The target is a bacterial PUA domain-containing protein: MDHARPRRLLWLAYASRVKGCLKLDAGAVRALTNRKASLLAAGVTDVRGHFVAGDPVEVEGPEGDIVARGLVNYSSDELPSMLGKNSADLGVEMGEGFDRAVVHRDMLVLMNHPGV

The starting minibinder is: MIKSIKEKDGVLIVKISDDIIVYVRKHDDNTISLTIEWKGKNYLAPFFRRVGKSKWLLGNPADLDEDVPISDDDDDFISKLAHEVMKEYLRLQ

Co-folded model of the target and the binder:
């Protein structure tokens, strides 16, 4: 029996603990769930935890429900100054490398189904 | 309905039917993955638990053989199946 898996999903099988949480506004939640978009800094309203780039985080909606899990591209020290800013402004204000997704869509797992 | 349950090398093998087999792998105390063989393809249904919580959250299923979204009908079937198998797995613990 061959149990091959795509490499981008392997982090799900070996993640041990989330290191933080990103809170989103309602528009960002809709972009993730309906359009399967990457998570951008403009949609993030709060950051909790202590993490570095590459760490797993939870993603919650405005009501505190968990909507996704993913690998973050920026540290918990960097993100607070990025919140609410669009990618163009981040590139101009903070330099190249700050205009990218906070969590890329390929490293997001959405949670649209009932749990157990 | 579950026809049989076997364990091999730490993996729970749950036979649903001649055409559907689910493999349950516990990766740590808060992460369990289900691999579902169905219609000659392999799907992943990941379950996560928040630290300090008892409820397991289901991540949207994925096609393990290809890196593309699965159909809404297949998603619905796989997620419902994963939910049922996970409930039974937890009862056996």
């Amino acid at each position: 029996m061959d149990h091959a898996r795509p490499r981008r999903l392997l982090w799900l099988a070996y993640a041990s603990r989330v290191k933080g949480c990103l809170k989103l506004d309602a528009g960002a939640v809709r972009a993730l769930t309906n359009r399967k978009a990457s998570l951008l800094a403009a949609g993030v309203t709060d950051v909790r935890g202590h993490f570095v780039a590459g760490d797993p985080v939870e993603v919650e909606g405005p009501e505190g429900d968990i909507v996704a899990r993913g690998l973050v591209n920026y540290s918990s020290d960097e993100l607070p100054s990025m919140l609410g800013k669009n990618s163009a402004d981040l590139g101009v204000e903070m330099g190249e490398g700050f205009d990218r997704a906070v969590v890329h869509r390929d490293m997001l797992v959405l949670m649209n189904h009932p749990g157990v | 309905m579950i026809k049989s349950i076997k364990e091999k090398d730490g993996v729970l093998i749950v036979k649903i039917s001649d055409d559907i087999i689910v493999y349950v792998r516990k990766h740590d105390d808060n992460t369990i993955s289900l691999t579902i063989e169905w219609k000659g393809k392999n799907y992943l249904a990941p379950f996560f638990r928040r630290v300090g919580k008892s409820k397991w959250l289901l991540g949207n299923p994925a096609d393990l053989d290809e890196d593309v979204p699965i159909s809404d009908d297949d998603d619905d079937f796989i997620s419902k199946l994963a939910h049922e198998v996970m409930k039974e797995y937890l009862r056996l613990q």

All structures and outcomes here are model predictions, so experiments might show something different.

## Step 1

Q: Is the L44F/W56Q/L58A variant worth pursuing for binding?

A: No, it is predicted to bind worse. Originally, binder Trp56 pairs backbones with target Val116, Leu58 rests on target His113, and Leu44 grazes target Leu9 and Leu12. The variant cannot be placed reliably, so the cause is unclear.

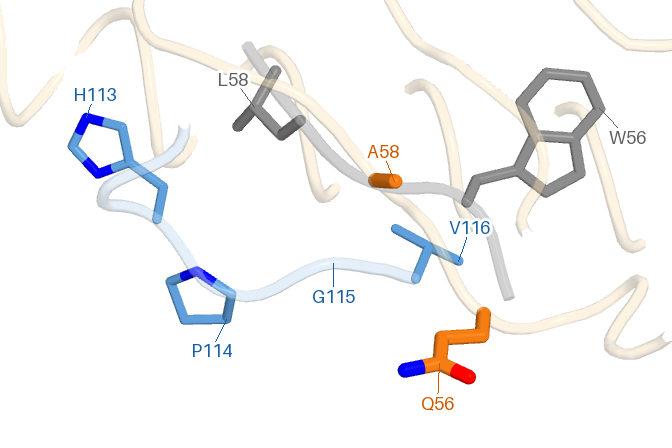
L58A and W56Q overlaid on the earlier pose near target His113 to Val116, with old side chains gray, new ones orange and target residues blue. Only one of the repeated predictions is pictured each time, with dashes for its possible hydrogen bonds; some don't hold up in repeat predictions, and the text doesn't count them.

## Step 2

Q: Would the binder bind better or worse after H27L/L64W/H83V?

A: Worse, the prediction suggests, with no dependable pose. Binder His27 hydrogen-bonds to the target's Ala13 backbone, which leucine's side chain cannot do. However, Leu64 beside target Pro6 and His83 against target Val116 also change.

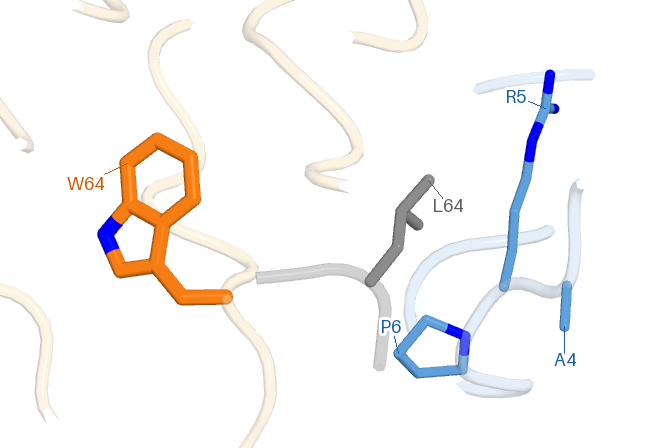
L64W overlaid on the earlier pose near target Ala4, Arg5 and Pro6.

## Step 3

Q: How does D63F alter the interaction with the target?

A: The predicted interaction is enhanced, and this becomes the parent sequence. The loop residue merely trades a glancing contact with target Pro6 for one with Arg8. The benefit may be indirect, as binder Phe47 now meets target Val116 and binder Leu64 meets target Leu9.

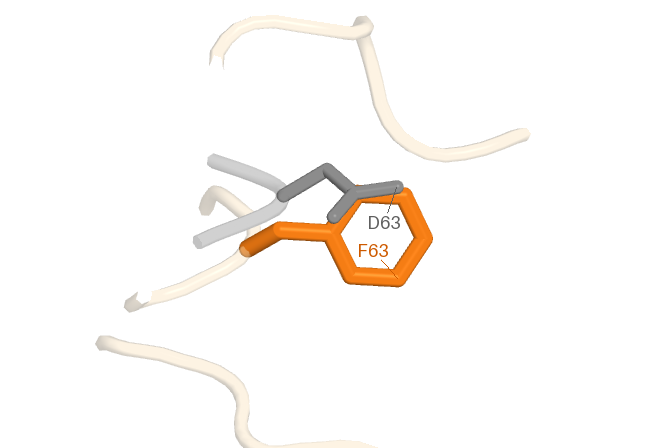
D63F, with no target residue near enough to draw.

## Step 4

Q: Does H27Q/P46M/H83V compromise binding?

A: Yes, predicted binding suffers badly. In the parent sequence, Pro46 lies against target Leu12, His83 touches target Val116 and bonds to the Pro114 backbone, and His27 has no steady partner. Without a trustworthy variant pose, no single mutation can be blamed.

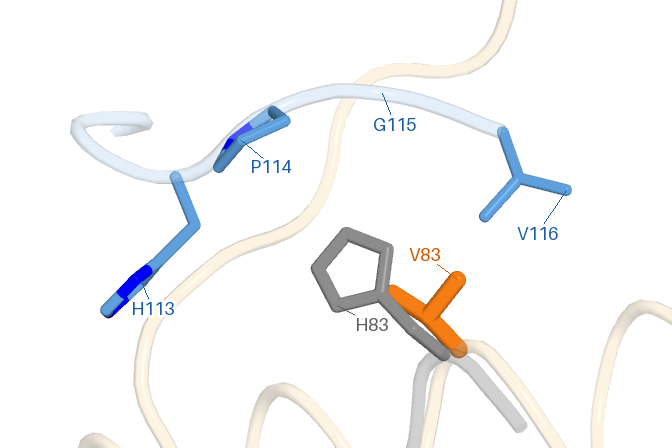
H83V overlaid on the earlier pose near target Pro114 and Val116.

## Step 5

Q: Is H27V/P46Y/L64V worth pursuing?

A: No, it is expected to bind far worse, and its placement is uncertain. Tyrosine may crowd target Leu12 where binder Pro46 fits, and valine may fall short of target Leu9, which binder Leu64 reaches.

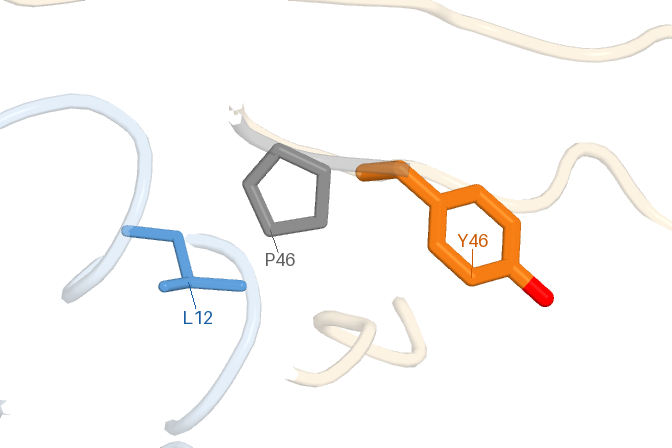
P46Y overlaid on the earlier pose beside target Leu12.

## Step 6

Q: Would binding be better or worse after P46W/N60W/P61H?

A: Far worse in the model, with no reliable pose. Binder Asn60 pairs backbones with target Leu110 and hydrogen-bonds to Asn112, while binder Pro61 skims target His113. Bulky tryptophans may disrupt both this loop and the strand contact with target Leu12.

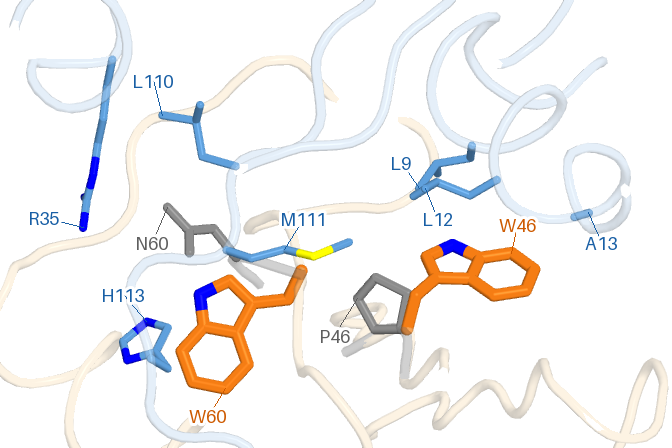
N60W and P46W overlaid on the earlier pose near target Leu12, Leu110 and Met111.

## Step 7

Q: How does R50S/N60D/H83V alter the interaction?

A: The computed interaction is enhanced, and all three mutations are kept. Binder Ser50 hydrogen-bonds to target Glu58, giving up arginine's salt bridges to Glu58 and Glu60 but perhaps relieving repulsion from target Arg48. Binder Asp60 preserves asparagine's contacts, Val83 only brushes the target's tail, and binder Lys87 gains target Val116. H83V is thus acceptable in this company, despite steps 2 and 4.

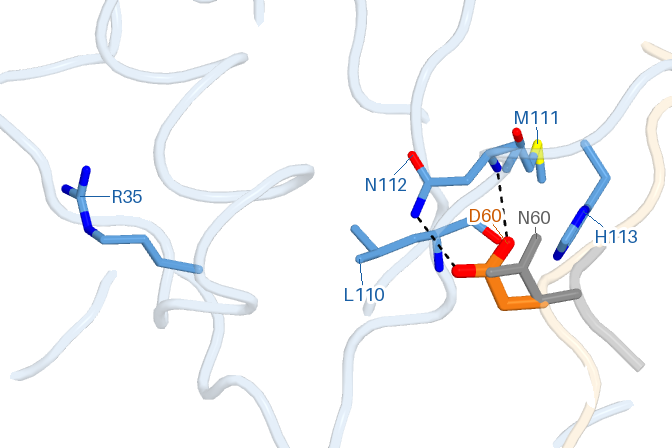
N60D near target Arg35, Leu110 and Asn112.

## Step 8

Q: Does F47L/F48V/S54N compromise binding?

A: Yes, severely in the prediction, which finds no convincing pose. Binder Phe48 nestles against target Leu12, Arg69 and Met111, whereas Phe47 and Ser54 only graze target Val116. Shrinking Phe48 plausibly leaves that patch underfilled.

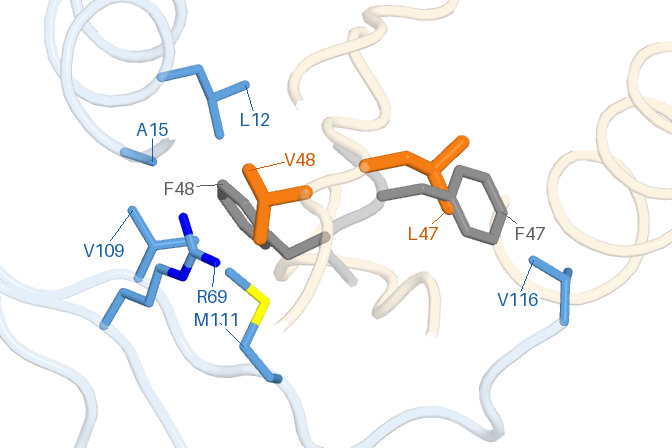
F48V and F47L near target Leu12, Arg69, Met111 and Val116.

## Step 9

Q: Is S33R/F48W/E66N worth pursuing?

A: No, modelled binding is worse. Binder Trp48 keeps phenylalanine's partners and adds target Val109. But Arg33 loses serine's contact with target Leu12, Asn66 loses a backbone hydrogen bond to target Arg8, and Asp60 loosens from target Asn112. These losses may outweigh the added packing.

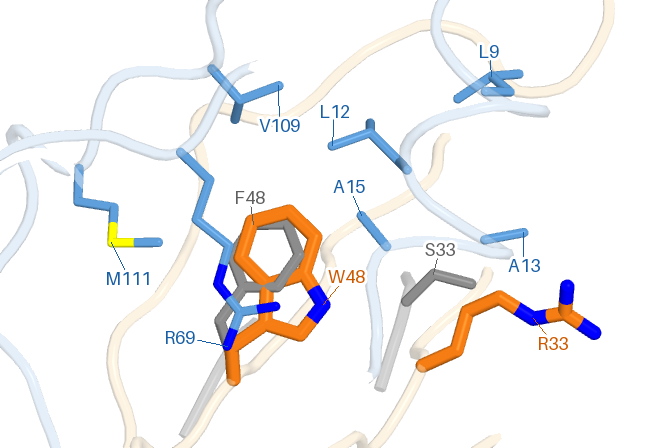
F48W and S33R near target Leu12, Ala13, Val109 and Met111.

## Step 10

Q: Would the binder bind better or worse after V51P?

A: Neither; predicted binding is similar, so the parent sequence stays. Proline gains a loop contact with target Val18, possibly offset by lost hydrogen bonds from binder Asp28 and Phe63 to target Ser16 and Arg8, respectively.

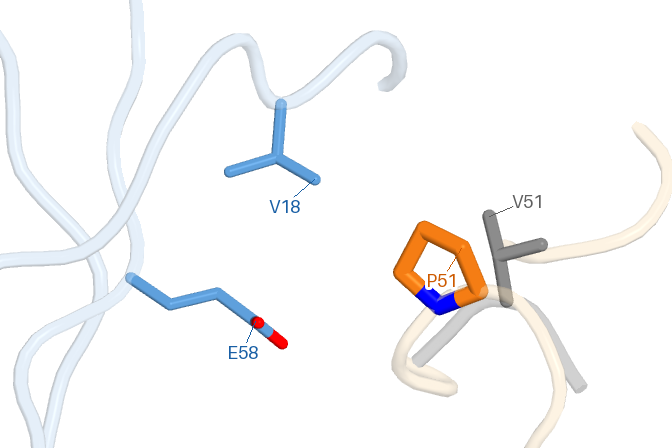
V51P near target Val18 and Glu58.

## Step 11

Q: How does L58F/D60L/D65S alter the interaction?

A: The predicted interaction is greatly diminished, and the pose is uncertain. Leucine lacks the polar side chain that binder Asp60 offers target Asn112, a likely cost. Replacing Leu58, on target His113, or Asp65, near target Pro6, may contribute.

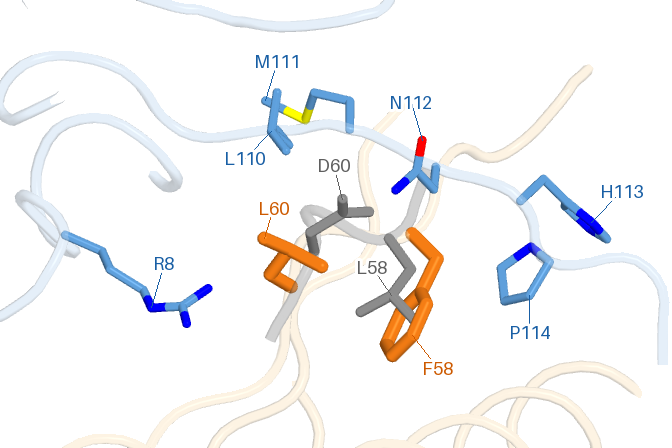
D60L and L58F near target Leu110, Asn112 and His113.

## Step 12

Q: Does D28F/L57D/A62P compromise binding?

A: Yes, computed binding falls sharply, with no dependable pose. Binder Leu57 sits against target Ile66 and Met111, a greasy surface that probably rejects aspartate's charge. The variant also replaces Asp28, which hydrogen-bonds to target Ser16, and may stiffen the loop near target Arg8.

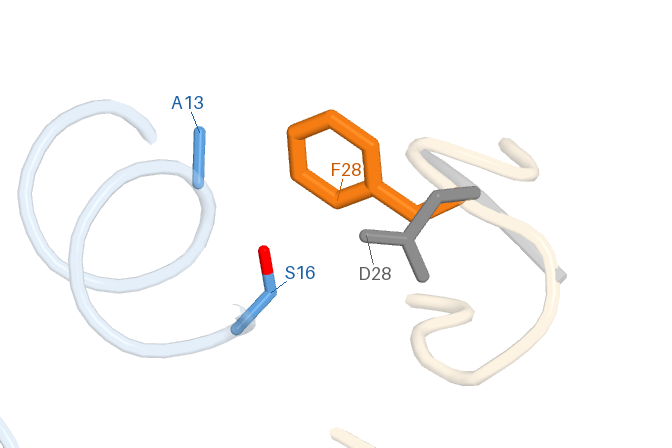
D28F overlaid on the earlier pose near target Ala13 and Ser16.

## Step 13

Q: Is R25N/A62L/L90P worth pursuing?

A: No, it is predicted to bind worse. Binder position 25 has no steady partner either way, Leu62 only skims target Arg8 and Leu9, and binder Leu44, Phe63 and Glu66 release target Arg8. Pro90 loses a light touch on target Val116 and may distort the binder's helix.

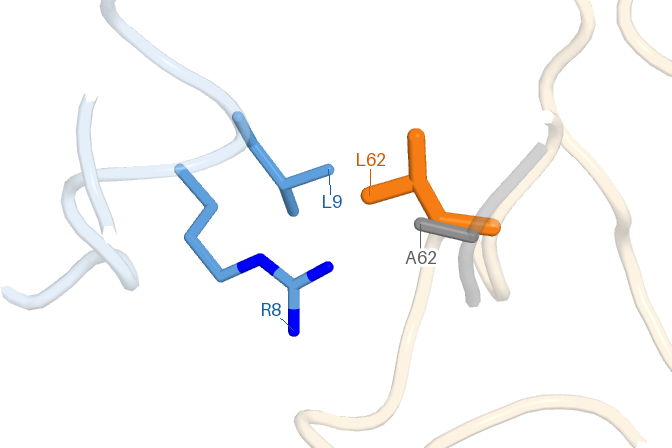
A62L near target Arg8 and Leu9.

## Step 14

Q: Would binding be better or worse after H27Q/D28N/V51P?

A: Better in the model, giving a new parent sequence. Binder position 27 leaves target Leu12 to brush Trp11 and Tyr14, position 28 moves from target Ser16 to Arg17, and Pro51 meets target Val18. The whole pose shifts, bringing binder Phe48 onto target Tyr14 and shedding some Arg8 contacts. Since V51P alone is neutral, the gain apparently needs one or both accompanying mutations.

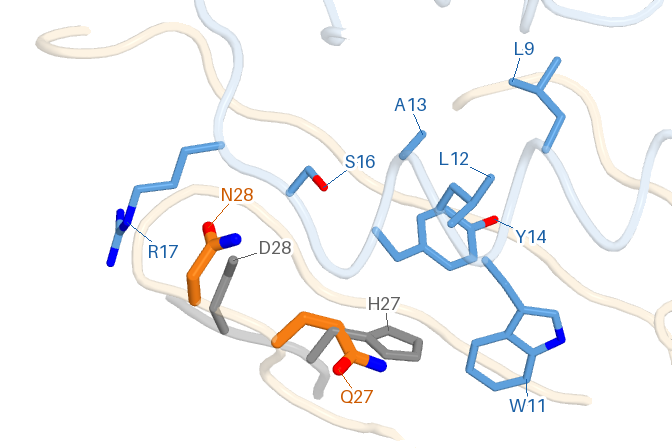
H27Q and D28N near target Trp11, Leu12, Tyr14, Ser16 and Arg17.

## Step 15

Q: How does N30E/S33A/S79A alter the interaction?

A: The predicted interaction is enhanced, and all three carry forward. Binder Glu30 newly reaches target Arg17, where opposite charges may help. Ala79 stays against target His113 without serine's hydrogen bond, and Ala33 makes no steady contact. Elsewhere, binder Leu44 gains target Leu12 as Phe48 leaves target Tyr14.

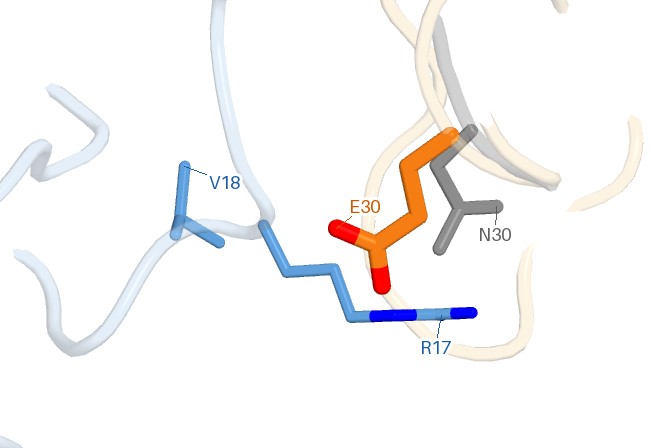
N30E near target Arg17 and Val18.

## Step 16

Q: Does A79L compromise binding?

A: Yes, predicted binding is far worse. This helix position still touches target His113, but binder Asp60 loses its packing and hydrogen bonds with target Asn112 and bonds to His113 instead. The larger side chain probably displaces the target's tail, and new contacts with target Val18 and Gly115 do not compensate.

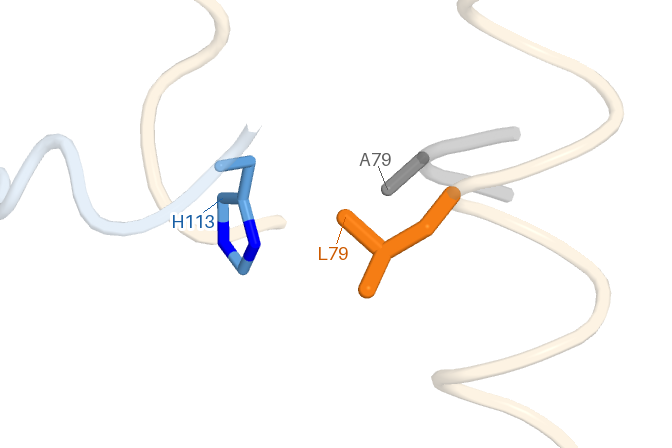
A79L beside target His113.

## Step 17

Q: Is E37K/L64F/D75Y worth pursuing?

A: No, it is expected to bind far worse. Binder Lys37 has no steady partner, Phe64 grazes target Pro6, and Tyr75 retains aspartate's contacts with target His113. The damage may be indirect: binder Asp60 loses its hydrogen bonds to target Asn112, and Leu44 leaves target Leu12.

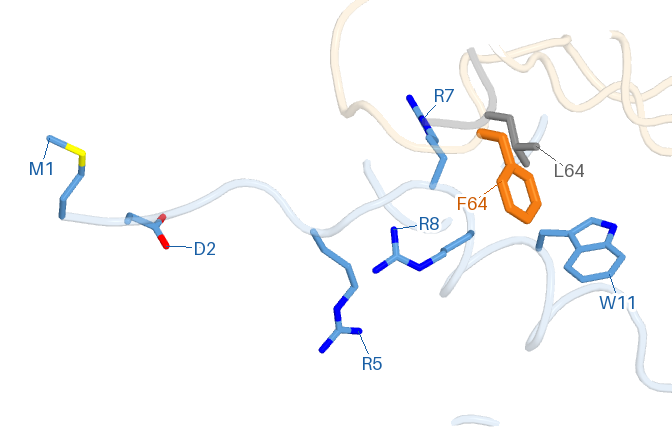
L64F near target Arg5, Arg7, Arg8 and Trp11.

## Step 18

Q: Would binding be better or worse after D29W/L58F/D67Q?

A: Worse, according to the model. Binder Asp29 and Asp67 form salt bridges with target Arg17 and Arg8, respectively, and losing these is a plausible cause. Phe58 stays on target His113, but binder Val83 and Leu90 slip off target Val116.

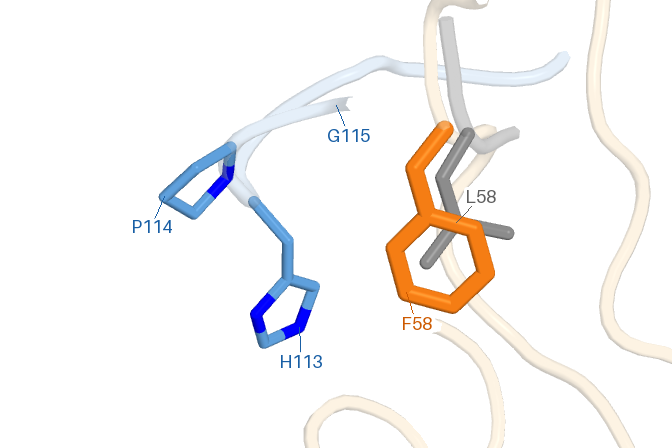
L58F near target His113, Pro114 and Gly115.

## The resulting design

The best design comes from step 15 and is predicted to bind far better than the start. It carries H27Q/D28N/N30E/S33A/R50S/V51P/N60D/D63F/S79A/H83V.

Its sequence is: MIKSIKEKDGVLIVKISDDIIVYVRKQNDETIALTIEWKGKNYLAPFFRSPGKSKWLLGDPAFLDEDVPISDDDDDFIAKLAVEVMKEYLRLQ

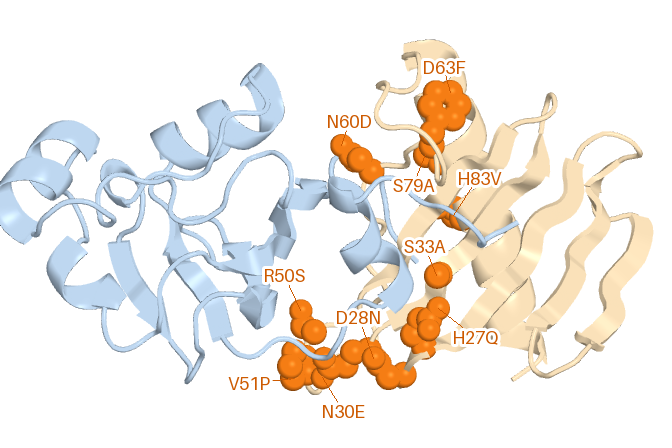
The final complex, with the target pale blue, the binder pale orange and side chains changed from the start as orange spheres.

The predictions favor a hydrophobic center: aromatic binder Phe48 against target Leu12, Arg69, Val109 and Met111, and binder Leu57 against target Ile66 and Met111. Along the target's tail, they favor backbone pairing from binder positions 56 and 60, with a small polar side chain at 60 for target Asn112. Binder Leu58, Asp75 and a small residue at 79 surround target His113, while the binder's helix covers target Val116.

At the edges, the favored designs present acidic residues at 29 and 30 to target Arg17 and at 67 to target Arg8, with serine at 50 for target Glu58. The clearest thing to avoid is bulk at binder position 79. Less certainly, because those mutations come in groups, the predictions disfavor large residues at 46, a small one at 48, charge at 57 and hydrophobic ones at 60.